The target was a DUF6292 domain-containing protein from Rhodococcus.

Target sequence: MERPSGDEVMVRGFTRYIEQVAQELGIPEGKWAARDDGAWEAYVGIPELELYPGREVALVWTPDEGWALAVETGSGEDMILAGYLGSTRVPPPSAVRAFMDRLRHDGGALRTTPARGTREDALRAVADYGGVAGGVAAVE

Starting minibinder sequence: MSSDYFKNKRLYPISLEDGILRLYDSDGNLVYEKPVDEKDYKEYYTIGIDILDDYIDKERKKRRKKR

Structure prediction before any mutation:
Amino acid sequence: MERPSGDEVMVRGFTRYIEQVAQELGIPEGKWAARDDGAWEAYVGIPELELYPGREVALVWTPDEGWALAVETGSGEDMILAGYLGSTRVPPPSAVRAFMDRLRHDGGALRTTPARGTREDALRAVADYGGVAGGVAAVE
Amino acid sequence: MSSDYFKNKRLYPISLEDGILRLYDSDGNLVYEKPVDEKDYKEYYTIGIDILDDYIDKERKKRRKKR
């Protein structure tokens, strides 16, 4: 496989990025999802935070806004977008874990504005998670 | 955030600009606002979630009653 299409590169990179973030946070399969049909949006379910007791919490990612913290309403029927994690749209997975650790310990500092940058640069950055080797897989 | 992942849930954004906490409904209309000191924004995001949750719950109950 010498030249995957642009869509194939995006799907592989996006899925790997979200999967790596979920793995870094210890989130099992079934608790995260990555939409790969051109919307490039993702959801990572987060164990309950002391900051929002009794509420389901998730990290959500879009190329336009980066990572955001979403908190379920008491009924579970809707989400309130509580704030944004940082100034970059595609932080390394370890940076996402570091932010979640801070949020758990002292409430963290959620930003009131989305991450800076462009949608195009964000999509390019997640595509890089698909790797360069392309043709030879060491692992299935 | 109109992805398939969220198509069964409405997203209610919050903004905090110029010392004013705002909630928008899922159509982008302003439905709640309150002046706050920016030094207290963490506390208002927490307490504000409970206030906004109550507002959203009342709106859902109104929609169900109109059937």
């Amino acid at each position: 496989m010498e030249r995957p299409s642009g869509d194939e590169v995006m799907v592989r990179g996006f899925t790997r990025y979200i999967e790596q973030v979920a793995q870094e946070l210890g989130i099992p399969e079934g608790k995260w999802a990555a939409r790969d049909d051109g919307a490039w949006e993702a959801y990572v379910g987060i164990p309950e935070l002391e900051l929002y007791p009794g509420r389901e919490v998730a990290l959500v990612w879009t190329p336009d806004e980066g990572w955001a913290l979403a908190v379920e309403t008491g009924s579970g029927e809707d989400m309130i977008l509580a704030g944004y994690l940082g100034s970059t749209r595609v932080p390394p997975p370890s940076a996402v874990r570091a932010f979640m650790d801070r949020l758990r310990h002292d409430g963290g500092a959620l930003r009131t504005t989305p991450a800076r940058g462009t949608r195009e640069d964000a999509l390019r950055a997640v595509a890089d998670y698909g790797g360069v080797a392309g043709g030879v897989a060491a692992v299935e | 955030m109109s992805s398939d992942y969220f198509k069964n849930k409405r997203l209610y954004p919050i903004s905090l600009e110029d010392g004013i906490l705002r909630l928008y409904d899922s159509d982008g209309n302003l439905v709640y606002e309150k002046p706050v000191d920016e030094k207290d924004y963490k506390e208002y995001y927490t307490i504000g979630i409970d206030i906004l949750d109550d507002y959203i719950d009342k709106e859902r109950k109104k929609r169900r009653k109109k059937r």

All structures and effects described here came from computation, not from experiment.

## Mutant 1: Y45→R, R60→Q

When Y45→R and R60→Q were introduced into the binder's helix, predicted binding improved. Y45 had grazed target A82 and T112, whereas arginine also brushed Y52, G107, L110 and R111. Q60 traded salt bridges with target E77 and D78 for a hydrogen bond to E77. Neither substitution could be credited alone, and both entered the working design.

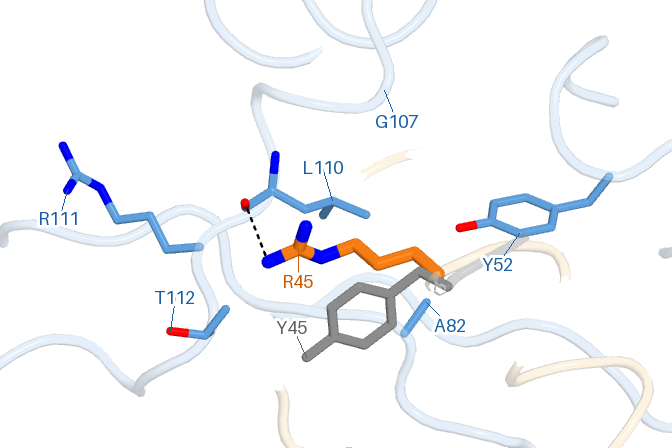
Y45→R near target Y52, A82 and L110, with the old side chain gray, the new one orange and target residues blue. The close-ups each come from a single predicted structure, whose polar contacts are dashed; the text follows the consensus of the predictions, so the two can differ.

## Mutant 2: K42→P

The K42→P mutant was predicted to bind better. In the binder's helix, lysine had lightly touched target D106, and proline just as lightly touched G108. Binder R45 gained packing against target A82, but other packing was lost, leaving no clear explanation. Proline was kept.

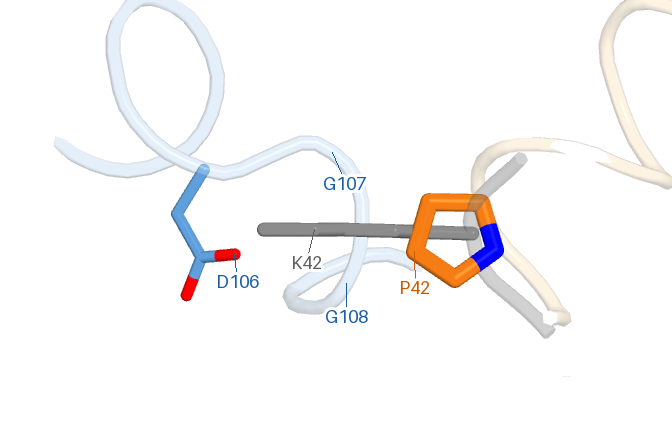
K42→P beside target D106, G107 and G108.

## Mutant 3: D53→E

Once D53→E was introduced, the modelled interaction weakened. The longer helix side chain preserved the salt bridge to target R55, packing on T73 and hydrogen bond to the G74 backbone. The cost may have arisen elsewhere, as binder R10 and R45 lost hydrogen bonds to target D78 and A82, respectively. D53 stayed.

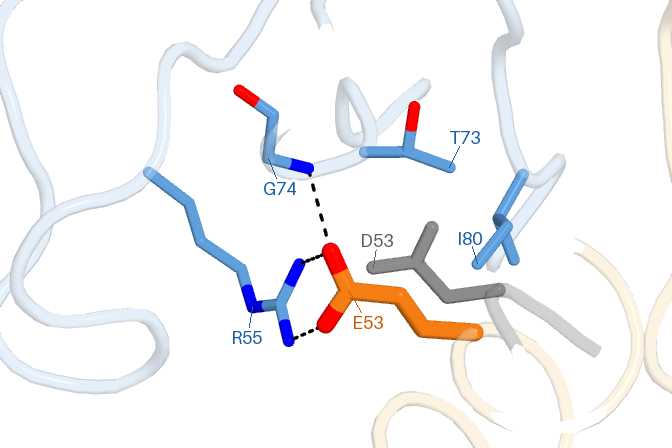
D53→E with target R55, T73 and G74.

## Mutant 4: S3→V, K9→R, D53→E

Together, S3→V, K9→R and D53→E lowered predicted affinity. Binder loop position 3 only skimmed the target before and after, while R9, in the second strand, retained lysine's salt bridge to target E72. E53 again preserved aspartate's contacts, but its earlier result made it a plausible cause. None was kept.

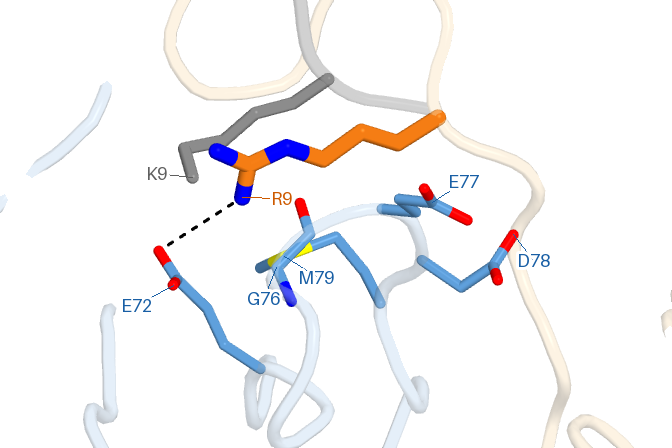
K9→R with target E72 and G76 through M79.

## Mutant 5: Y12→V, P42→L

When Y12→V and P42→L were introduced, predicted binding fell sharply. Valine maintained the second strand's backbone pairing with target M79 and L81 but lost tyrosine's packing on D78 and I80. In the helix, L42 settled against target G107. Losing the ring probably mattered, although it was not tested alone. Both were discarded.

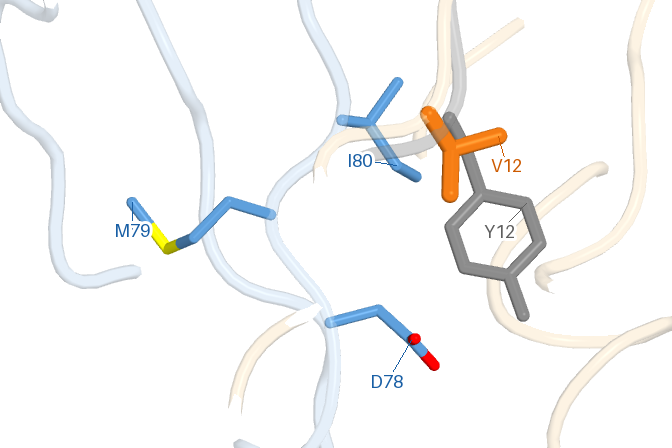
Y12→V against target D78, M79 and I80.

## Mutant 6: D4→R, D25→N, T46→A

The mutant carrying D4→R, D25→N and T46→A was expected to bind better. In the first strand, D4 had lacked a stable partner, whereas arginine formed a salt bridge with target E65. In the helix, A46 rested against target Y52, which threonine had only grazed. Binder loop position 25 made no lasting contact either way. Charge pairing and a closer fit may each have helped, and all three were carried forward.

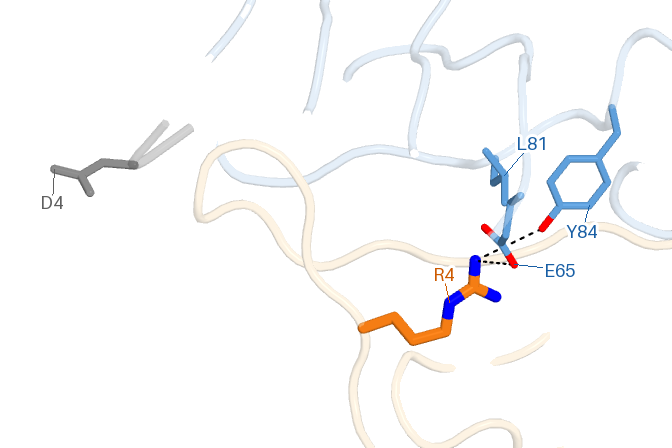
D4→R near target E65 and Y84, with the old binder laid onto the new pose.

## Mutant 7: F6→N, R45→W

Once F6→N and R45→W were introduced, the computed interaction weakened greatly, and the binder could no longer be placed reliably. F6, in the first strand, had covered target E41, A42, Y43, V60 and T62, while binder R45 had leaned on target L110. Small, polar asparagine was probably a poor replacement for the ring, though tryptophan could also have contributed. Neither was retained.

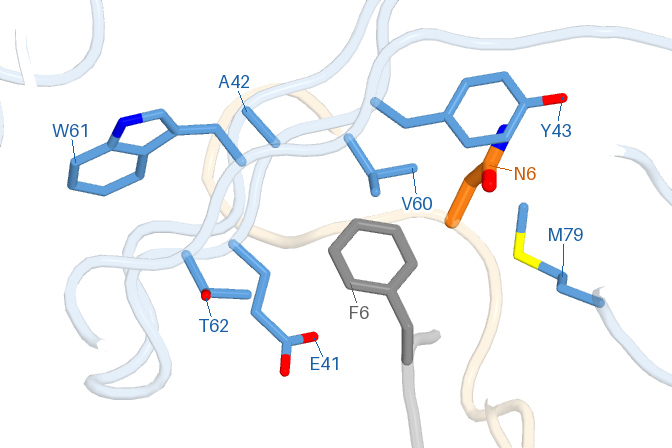
F6→N near target Y43, V60 and T62, with the mutant laid onto the earlier design's pose.

## Mutant 8: K7→G

K7→G raised predicted affinity. This binder loop position gave up lysine's packing on target Y43 and gained a hydrogen bond from its backbone to target E41. Neighboring F6 also reached target M79. Glycine permits backbone angles that other residues disfavor, which may have let the loop settle. It joined the working design.

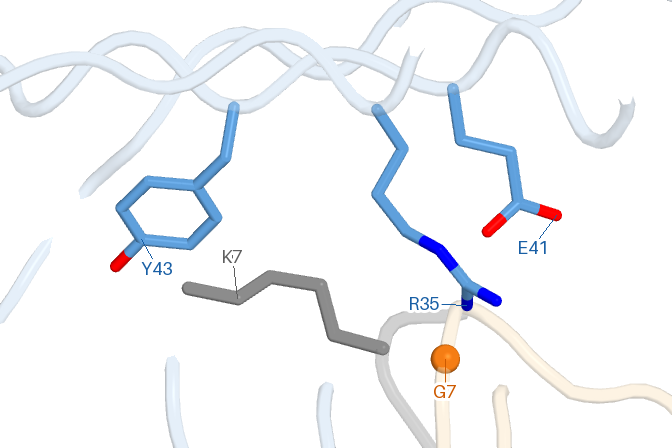
K7→G beside target R35, E41 and Y43.

## Mutant 9: F6→V

When F6→V was introduced, predicted binding weakened. Of the broad target patch under phenylalanine, valine reached only V60. Being hydrophobic was apparently insufficient without the ring's size and flat shape, and F6 remained.

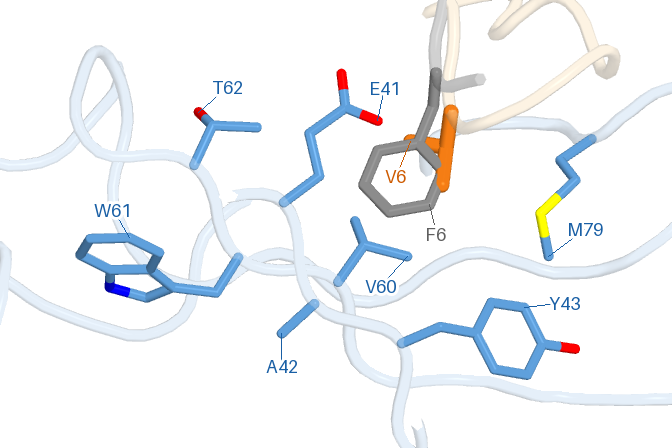
F6→V facing target Y43, V60 and M79.

## Mutant 10: F6→W, I56→M

The mutant combining F6→W and I56→M bound much worse in the predictions. Tryptophan reached target A33 and R35 but left V60, T62 and M79, suggesting that a larger ring fitted differently. On the helix, methionine exchanged isoleucine's packing on target T73 and I80 for D78. Either could have been costly, and both were dropped.

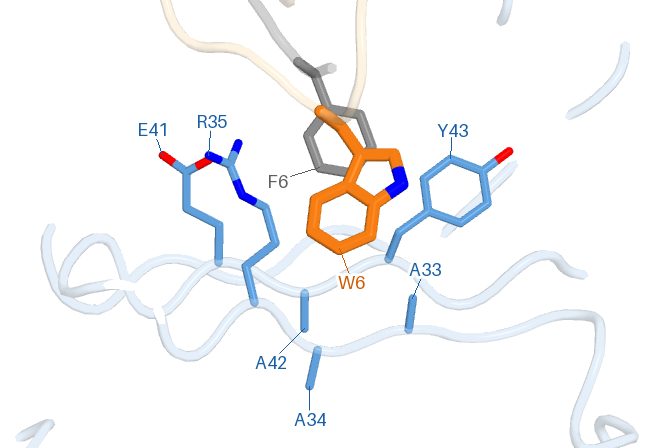
F6→W near target A33, R35 and Y43, with the old binder laid onto the new pose.

## Mutant 11: K9→R

Once K9→R was introduced alone, the modelled interaction remained essentially unaltered. Arginine lost the hydrogen bond to the target G76 backbone but preserved the E72 salt bridge and packing on E77, D78 and M79. Either long, positive side chain seemed suited to this acidic stretch. The working design kept K9.

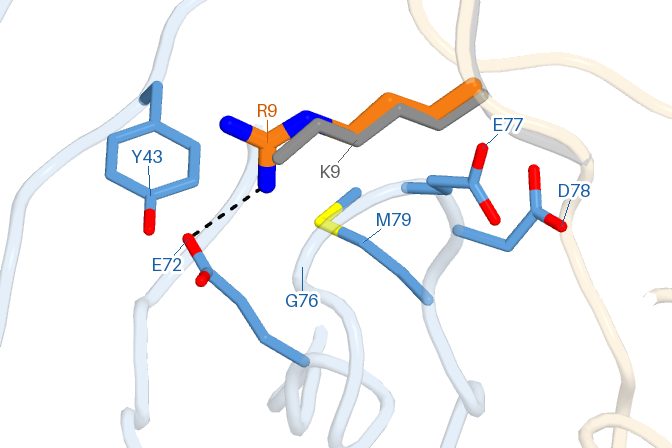
K9→R among target E72, E77, D78 and M79.

## Mutant 12: D53→F, R63→E

D53→F with R63→E left predicted affinity about the same. Phenylalanine still lay against target R55 and T73, without aspartate's salt bridge or hydrogen bond. Farther along the helix, previously unengaged position 63 now put a negative charge near target E77. A new salt bridge from binder R10 to target D78 may have compensated. Neither substitution was adopted.

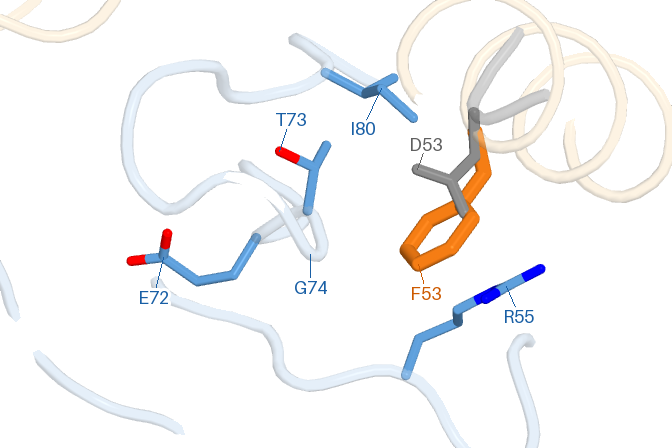
D53→F beside target R55, T73 and G74.

## Mutant 13: A46→F

When A46→F was introduced into the helix, computed binding weakened. The ring maintained contact with target Y52 and added P53, but binder F6 and P42 lost their packing on target M79 and G107, respectively. The bulk may have disturbed how the binder sat, and alanine stayed.

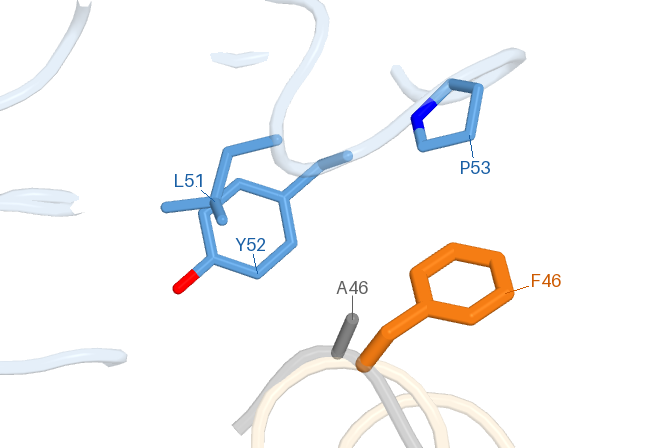
A46→F against target L51, Y52 and P53.

## Mutant 14: F6→R, Y12→R, D53→I

The mutant with F6→R, Y12→R and D53→I was predicted to bind far worse. The binder shifted, R6 found no lasting partner, and R12 lost tyrosine's packing and backbone pairing with target M79 and L81. I53 lay against target R55, T73 and I80 without aspartate's polar bonds. Replacing both aromatic residues with charged ones was the likelier cause. All three were rejected.

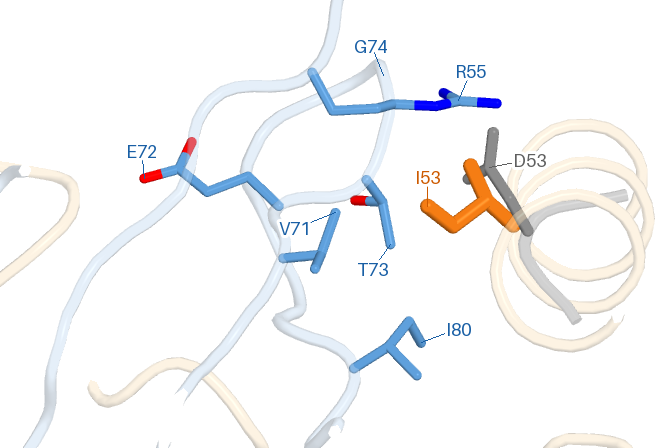
D53→I near target R55, T73 and I80.

## Mutant 15: F6→I, R45→Q

Once F6→I and R45→Q were introduced, the predicted interaction weakened. Isoleucine retained only target E41 and V60 from the ring's patch. Q45 kept arginine's contact with target L110 and added hydrogen bonds to the A82 and L110 backbones. As with valine, reduced coverage at binder position 6 offered a plausible explanation. Neither was kept.

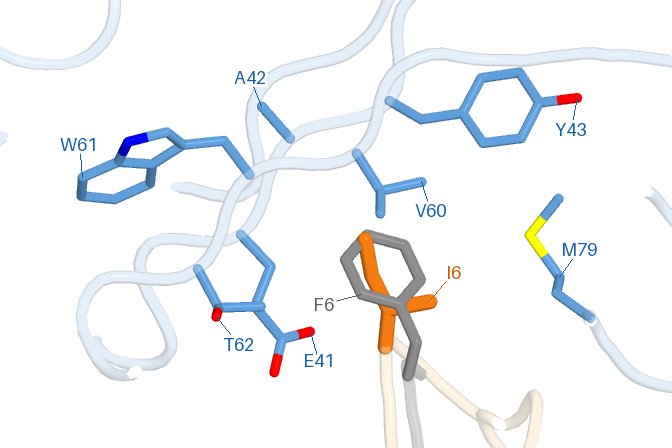
F6→I facing target E41, Y43 and V60.

## Mutant 16: I49→Y

I49→Y greatly reduced expected affinity. This helix position still contacted target Y52, V71 and I80, and its backbone gained a hydrogen bond to R55. However, binder Y12 lost target I80, and binder F6 lost target T62 and M79. Accommodating tyrosine may have loosened the strands' fit. I49 was retained.

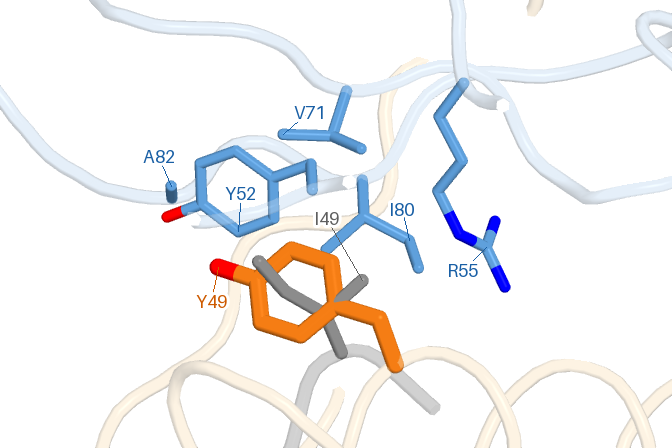
I49→Y among target Y52, V71 and I80.

## Mutant 17: I14→R

When I14→R was introduced into the second strand, predicted binding dropped steeply. Arginine preserved packing on target I80 and backbone pairing with L81, and even added contacts with A82. Elsewhere, binder F6, P42 and R45 lost packing. The local contacts did not explain the drop, although a charge beside hydrophobic target I80 may have been costly. Isoleucine stayed.

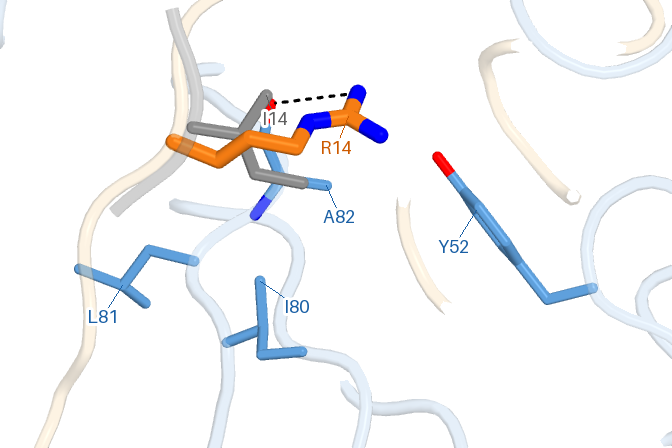
I14→R alongside target I80, L81 and A82.

## Mutant 18: F6→N, K9→M

The mutant pairing F6→N with K9→M was computed to bind worse. N6 held none of the ring's contacts, and uncharged M9 lost the salt bridge to target E72, keeping only M79. The binder shifted, and its R4 separated from target E65. Both substitutions may have loosened the strands, and neither was carried forward.

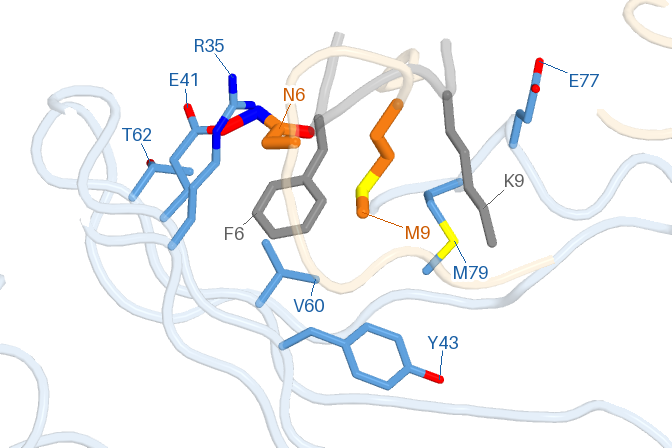
K9→M and F6→N near target Y43, V60 and M79.

## Mutant 19: D53→R

Once D53→R was introduced, the modelled interaction was about as strong as before. The salt bridge to target R55 gave way to packing between like charges, while binder R10 and Y12 gained polar contacts with target D78. As with phenylalanine here, adjustments along the strand may have offset the loss. The working design kept D53.

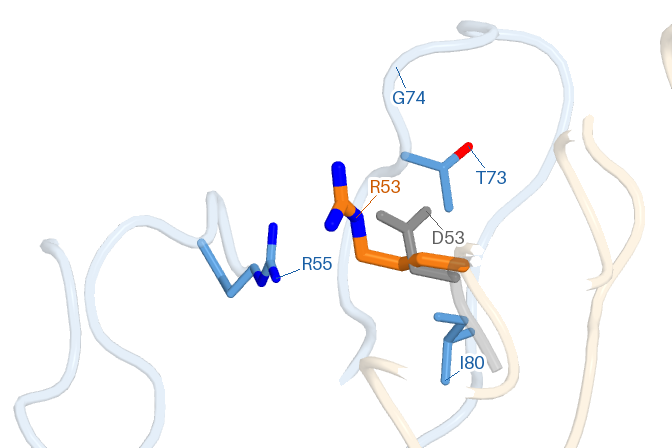
D53→R beside target R55, T73 and G74.

## The resulting design

The best design overall was mutant 8, which carried D4→R, K7→G, D25→N, K42→P, Y45→R, T46→A and R60→Q and was predicted to bind far better than the starting binder.

Final sequence: MSSRYFGNKRLYPISLEDGILRLYNSDGNLVYEKPVDEKDYPEYRAIGIDILDDYIDKEQKKRRKKR

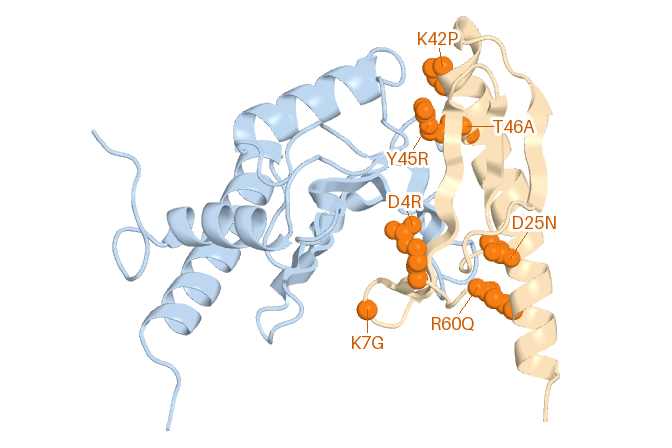
The final complex, with the target pale blue, the binder pale orange and side chains that differ from the start as orange spheres.

## What the target favored

The predictions favored a binder strand paired with the backbone of target M79 and L81, supported by well-fitted hydrophobic side chains. They preferred phenylalanine at binder position 6, over target Y43 and V60, and tyrosine at 12 with isoleucines at 14 and 49, around target I80. Binder position 9 suited lysine or arginine opposite target E72.

Glycine at binder position 7 and proline at 42 each improved predicted binding alone, whereas R4, R45, A46 and Q60 arrived only in combinations. Binder position 53 could do without its salt bridge, yet fared worse with glutamate, so a conservative substitution was not necessarily a safe one.

The predictions argued against replacing binder F6, removing the ring at 12, placing arginine at 14 or putting aromatic bulk at 46 or 49, even where the new side chain added contacts of its own.